Engineer: The target is the bacterial His-Xaa-Ser system protein HxsD, possibly just one domain of it: MKQYKFAKSVFDKDAILKTVYLWQDILVSEDEFNYIIEVNSPNNFDIDKFNSDLQEQQLRETLNGQFGELREAIYNKAFERFEVS

The starting design is a 94-residue minibinder: SDEFRREFQSLIRESKARLDELERRFQEASGARLVAIGQQILNGYKRLLASVNAFVEAAEANGESPESQAQIREVLRFIEELIEELRAAIAALN

Structure prediction before any mutation:
């Protein structure tokens, strides 16, 4: 087994979990500062491909989260009615 | 004025339609295409920012109500924050 660590300051939990789900045979845990994956078959594991997939998934999570809220705020503010009390 | 506000809202509506389409394609993309569409979204918001800045200046020059000026400035602030968030996210891929 081999472990890889991913900083919580860089990656969202959902990005880790969604990436791992697609890869199978990977256990996920965490410590205070990192998400940790354990790979059962390290000889068949391409860490470079995993990192690429994870970084793509993180960008998707960013767009779905904080970015999405800001997009809606722009629209809502622009079309806000002037109902001043 | 109602005409000024309608022009501003038309800008926002048109920009949103274009950016929503890019967002849809982004959710379906992967690899280099994901990054390319992400950059297109960033550029689209940068163009929107420039247009909204022009509306801020016009609102001041036209003497638009304080409420209208505040509304446009708040939209500007949200766009600025969104651009920075997206720039940082794309940079993290490199």
């Amino acid at each position: 087994m081999k472990q890889y660590k991913f900083a919580k300051s860089v990656f969202d939990k959902d990005a880790i979990l969604k990436t791992v789900y697609l890869w199978q045979d990977i256990l996920v845990s965490e410590d205070e500062f990192n998400y940790i994956i354990e790979v059962n078959s390290p000889n068949n594991f391409d860490i470079d491909k995993f990192n690429s997939d994870l970084q793509e998934q993180q960008l998707r999570e960013t767009l779905n989260g904080q970015f999405g809220e800001l997009r809606e705020a722009i629209y809502n503010k622009a079309f806000e009615r002037f109902e001043v009390s | 004025s109602d005409e000024f506000r309608r022009e501003f809202q038309s800008l926002i509506r048109e920009s949103k339609a274009r950016l929503d389409e890019l967002e849809r394609r982004f959710q379906e993309a992967s690899g280099a295409r994901l990054v390319a569409i992400g950059q297109q979204i960033l550029n689209g918001y940068k163009r929107l920012l420039a247009s909204v800045n022009a509306f801020v200046e016009a609102a001041e020059a036209n003497g638009e109500s304080p409420e209208s000026q505040a509304q446009i400035r708040e939209v500007l602030r949200f766009i600025e924050e969104l651009i920075e968030e997206l720039r940082a996210a794309i940079a993290a891929l490199n």

Where do they meet?

Analyst: Along a helical stretch of the target from Q55 to F82. The binder's first and third helices supply most contacts, with help from the second and a loop. All structures here are predictions, and effects on binding are computed from them, not measured.

Engineer: What do the binder swaps E23H and Y45F do?

Analyst: The mutant scores below the start. Originally, E23 in helix 1 forms a salt bridge with target R71, and Y45 in helix 2 rests against target F67 and R71. The mutant cannot be placed reliably, so its contacts are unknown and neither swap can be singled out.

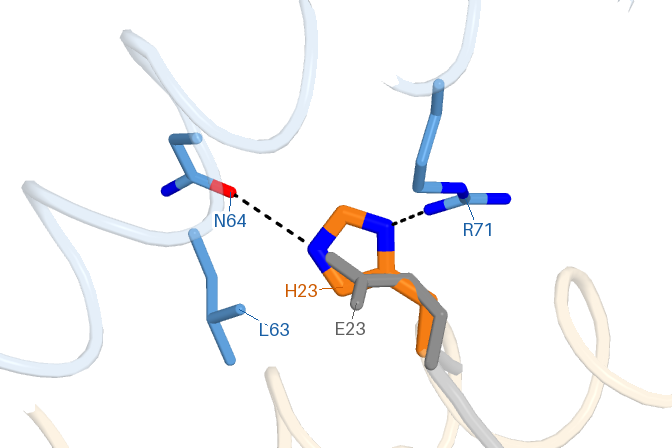
E23H near target L63, N64 and R71, with the old side chain gray, the new orange and target residues blue. These views use one predicted model apiece and draw its polar contacts as dashes; the text counts only contacts that most of the models share.

Engineer: What about E81R in helix 3?

Analyst: Predicted binding is essentially unchanged, so the start remains the current lead. Both side chains touch target L70, suggesting that charge matters little here.

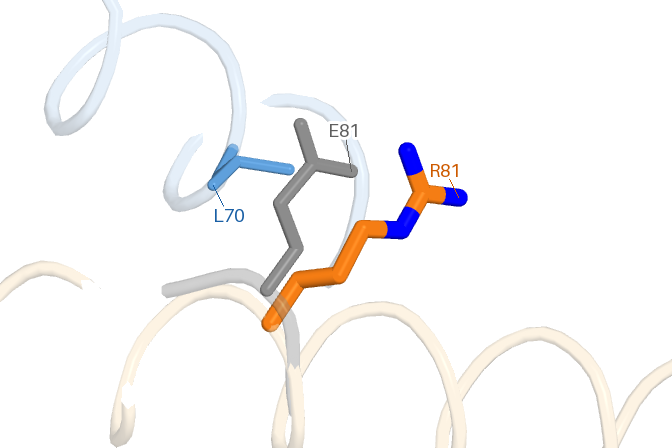
E81R beside target L70.

Engineer: And L34R with Q71R?

Analyst: They are predicted to impair binding severely. L34 in helix 2 lies against target E56 and L59, while Q71 in helix 3 hydrogen-bonds to the target backbone at K77, A78 and E80. Long, charged arginines may fit poorly, but no dependable complex emerges to show how.

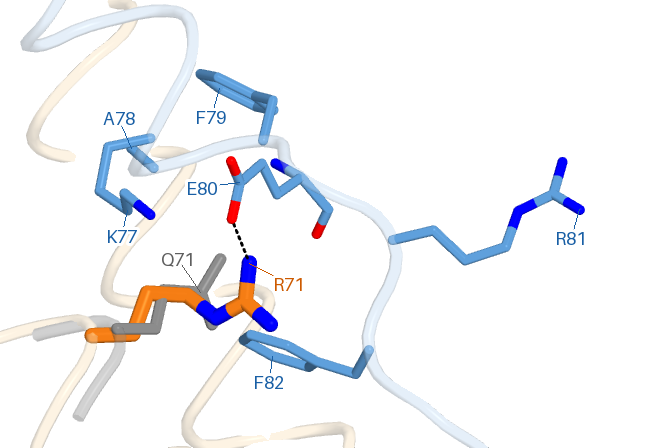
Q71R with target residues K77 through F82.

Engineer: How does L82Y in helix 3 fare?

Analyst: It scores far above the start and becomes the current lead. Tyrosine keeps leucine's contacts with target F67, L70 and R71, reaches target I74 and hydrogen-bonds to R71. Binder Y45 also gains a hydrogen bond to target Y75, and binder Q27 one to the backbone of target R60. A ring with a polar tip probably suits this hydrophobic patch bordered by arginine.

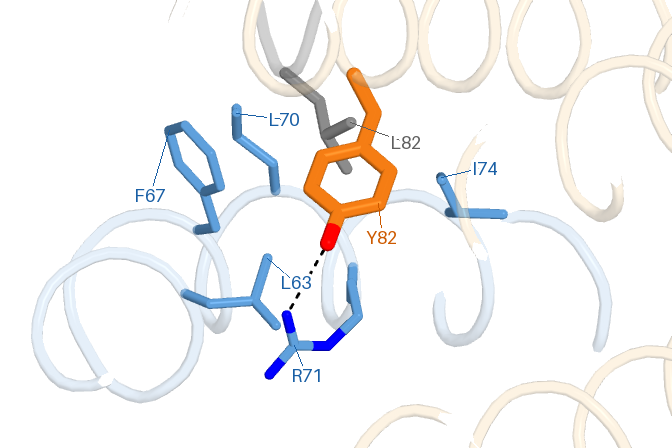
L82Y among target L63, F67, L70, R71 and I74.

Engineer: Suppose E23L and L93F are added.

Analyst: The pair is predicted to improve binding, and both join the current lead. L23 still touches target R71, though the salt bridge is gone. F93, at the end of helix 3, meets target Q55, E56 and L59 as leucine does, and binder Y45 gains contact with target R71. Better nonpolar packing is plausible, but the credit cannot be divided.

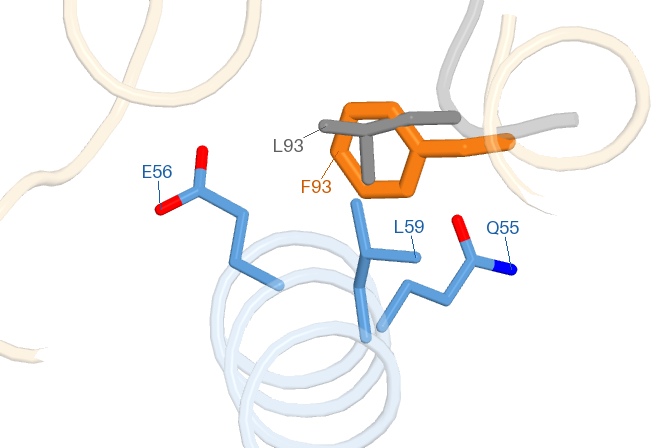
L93F against target Q55, E56 and L59.

Engineer: What does K16F in helix 1 do?

Analyst: This mutant scores far below the current lead. Lysine touches target Y75, and phenylalanine spreads onto target R71 and I74 too. Binder D20 gains a salt bridge to that arginine, but binder L23 and Y45 lose contact with it, and Y45 loses its bond to target Y75. The ring may disturb its neighbours.

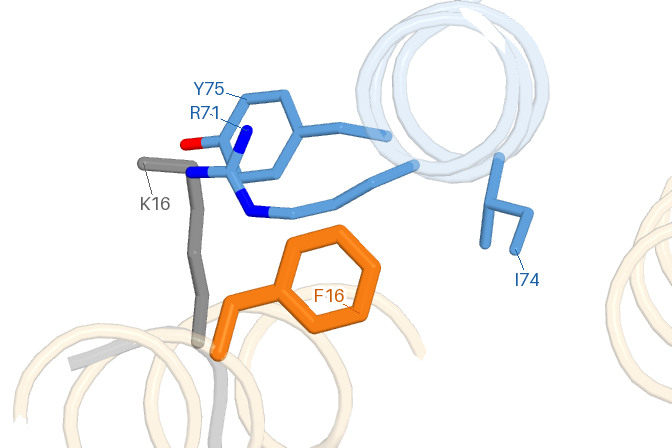
K16F beside target R71, I74 and Y75.

Engineer: How about D2N and Q27N, both in helix 1?

Analyst: Predicted binding is greatly impaired. Position 2 has no lasting target contact either way. Q27 lies against target R60 and N64 and bonds to the R60 backbone, whereas the shorter asparagine only hydrogen-bonds to N64. That makes Q27N the likelier cause, though the pair cannot prove it.

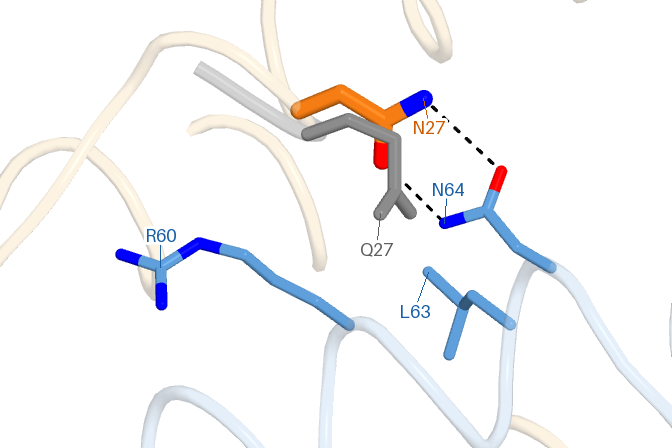
Q27N near target R60, L63 and N64.

Engineer: And R5K together with K16F?

Analyst: They score far below the current lead. In helix 1, R5 sits near the like-charged target R81, while K5 bonds to the backbone of target E80 and touches target F82. That looks favorable, but apparently cannot offset F16, which rearranges the contacts around target R71 as before.

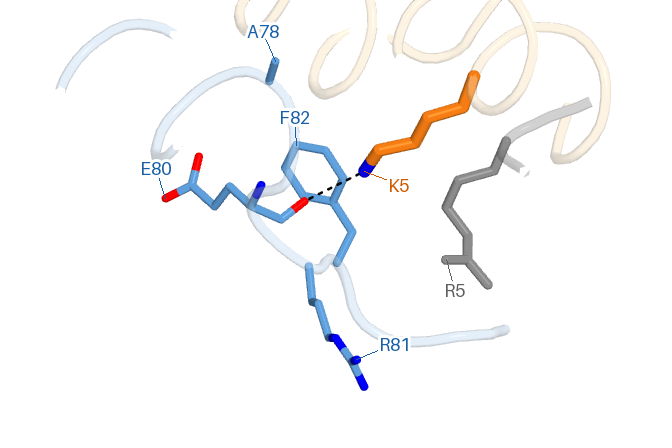
R5K with target A78, E80, R81 and F82.

Engineer: What happens with E67S and Y82I?

Analyst: The swaps are predicted to impair binding sharply. Binder position 67, in helix 3, has no steady partner before or after. Isoleucine touches the same target residues as tyrosine but cannot hydrogen-bond to target R71, and the bonds from binder Q27 and Y45 also vanish. Hydrophobic contact alone seems insufficient.

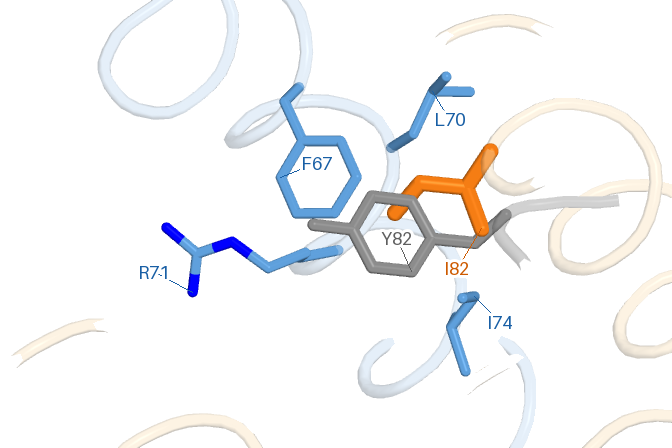
Y82I among target F67, L70, R71 and I74.

Engineer: What about L23F with Y82V?

Analyst: That mutant scores far below the current lead. F23 keeps target R71 and adds target L63, but the small valine retains only target L70 and I74, losing F67 and the bond to R71. An underfilled patch is a reasonable inference, although F23 could contribute.

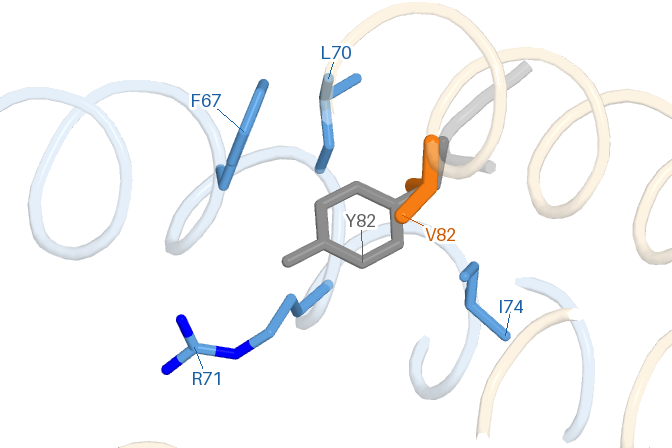
Y82V with target F67, L70, R71 and I74.

Engineer: And Q27N alone?

Analyst: By itself it is predicted to impair binding greatly, so the earlier drop does not require D2N. Asparagine again bonds to target N64 and releases target R60, while binder L23 shifts from target R71 to L63. Glutamine's extra methylene probably provides the reach to the target backbone.

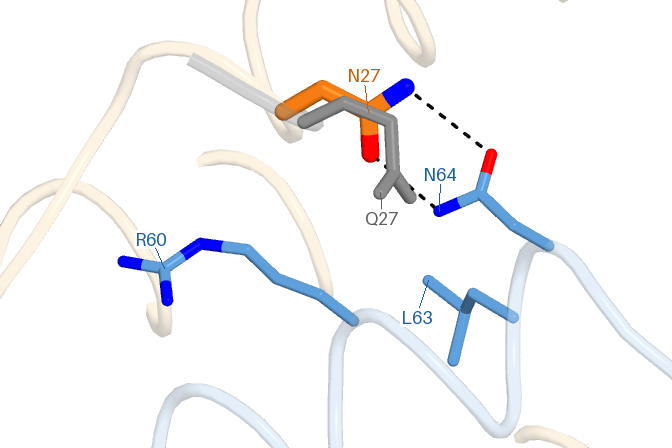
Q27N beside target R60, L63 and N64.

Engineer: How do K16F and Y82I combine?

Analyst: The combination scores far below the current lead. F16 again extends from target Y75 onto R71 and I74, while I82 keeps only target F67 and L70. Binder Q27 also loses its hold on target R60. Either swap could be responsible.

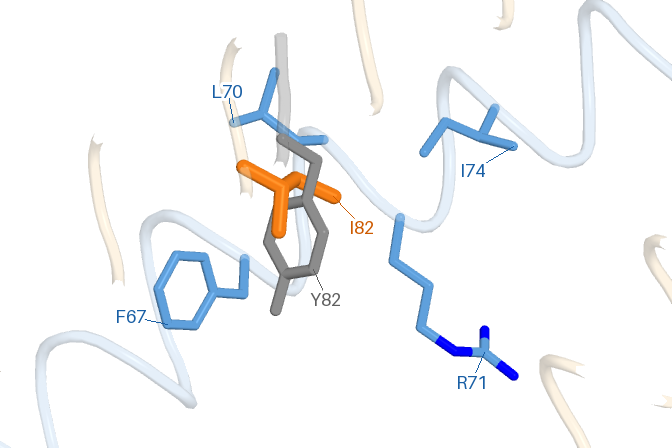
Y82I near target F67, L70, R71 and I74.

Engineer: What does R13F in helix 1 give?

Analyst: It is predicted to impair binding. Arginine and phenylalanine both lie against target F79, so the contacts do not explain the loss.

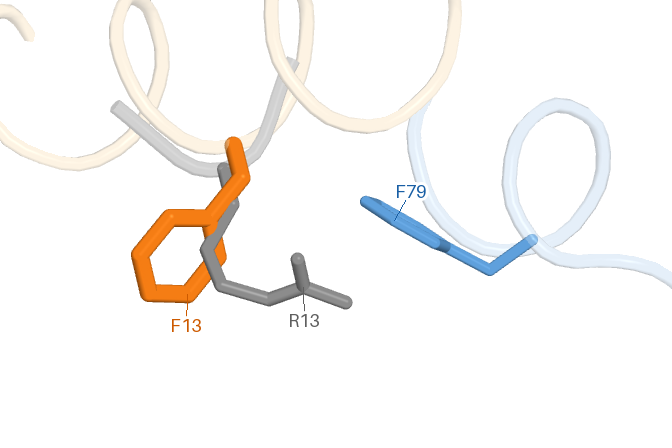
R13F beside target F79.

Engineer: And S65Q, in a loop, with E67W?

Analyst: Together they score far below the current lead. Neither original residue consistently touches the target, and the mutant has no trustworthy placement, leaving the cause unclear.

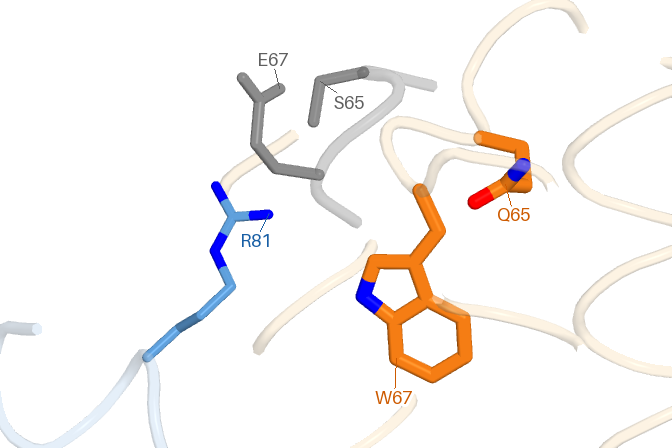
E67W and S65Q near target R81, with the mutant laid onto the current lead's pose.

Engineer: Suppose K16F comes with I79L in helix 3.

Analyst: The mutant scores below the current lead. Leucine touches target I74 just as isoleucine does. F16 again covers target R71, I74 and Y75, while binder Y45 and Y82 lose their hydrogen bonds. The drop is smaller than with K16F alone, for no reason evident in the contacts.

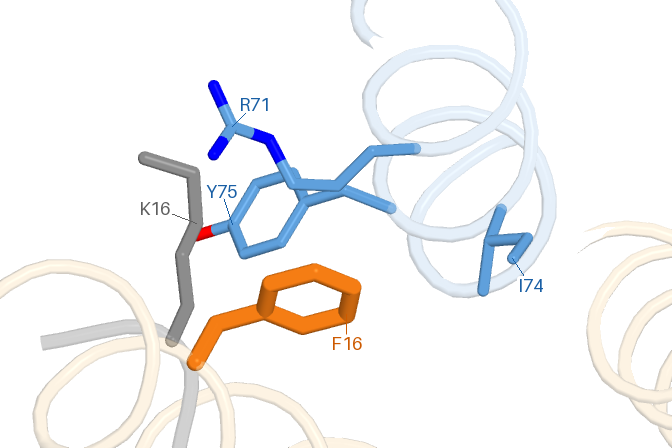
K16F against target R71, I74 and Y75.

Engineer: What about I41Q in helix 2?

Analyst: Predicted binding is impaired. Either residue only grazes target L63, but binder Y45 loses contact with target R71. Isoleucine may help position that tyrosine, one helical turn away.

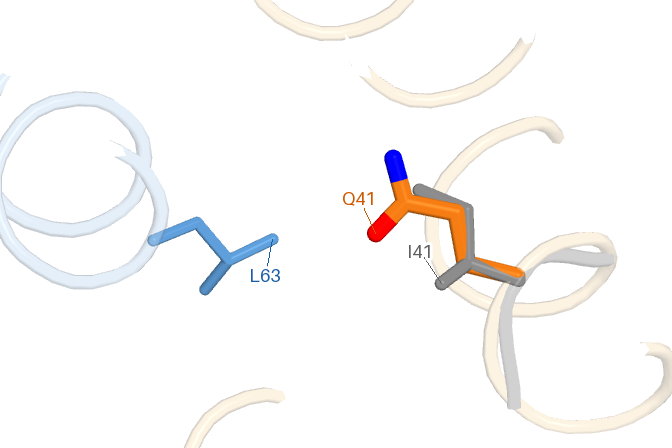
I41Q near target L63.

Engineer: How does Y82D fare?

Analyst: It scores far below the current lead. The swap removes the ring that contacts target F67, L70, R71 and I74, and no reliable binding mode appears. A short, charged side chain probably suits this largely nonpolar patch poorly, despite the nearby arginine.

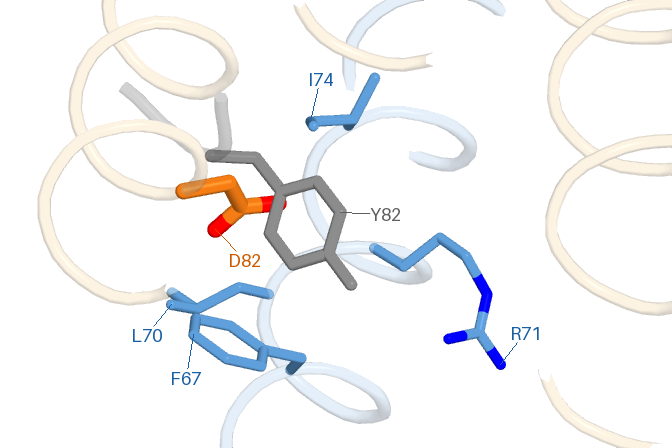
Y82D with target F67, L70, R71 and I74.

Engineer: Which design is best overall?

Analyst: The one carrying E23L, L82Y and L93F, which scores far above the start and has a confidently predicted interface: SDEFRREFQSLIRESKARLDELLRRFQEASGARLVAIGQQILNGYKRLLASVNAFVEAAEANGESPESQAQIREVLRFIEEYIEELRAAIAAFN

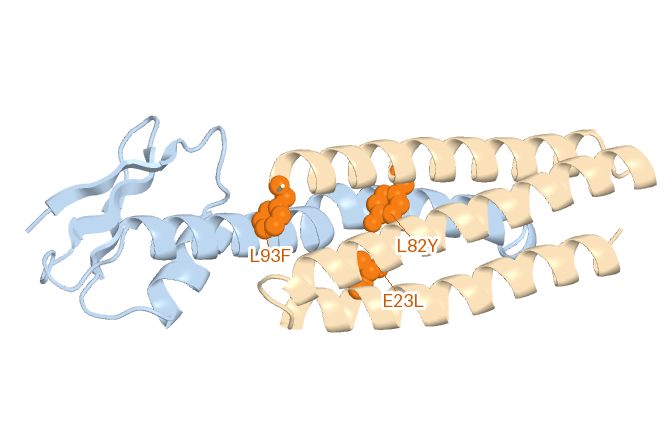
The whole complex, with the target pale blue, the binder pale orange and the side chains from E23L, L82Y and L93F as orange spheres.

Engineer: So what does this target want from a binder?

Analyst: The predictions most clearly favor tyrosine at binder position 82, covering target F67, L70 and I74 while bonding to R71, and glutamine at 27, reaching the backbone of target R60. Leucine at 23 and phenylalanine at 93 are favored as a pair. They also support keeping binder K16, R13 and I41. Binder Y45, L34 and Q71 look worth retaining, though that evidence comes from paired swaps.

They disfavor aliphatic or acidic residues at binder position 82, a shorter amide at 27, phenylalanine at 13 or 16, and glutamine at 41. Extra contacts do not guarantee better predicted binding, and even swaps at positions without steady contact, such as S65Q with E67W, can be costly.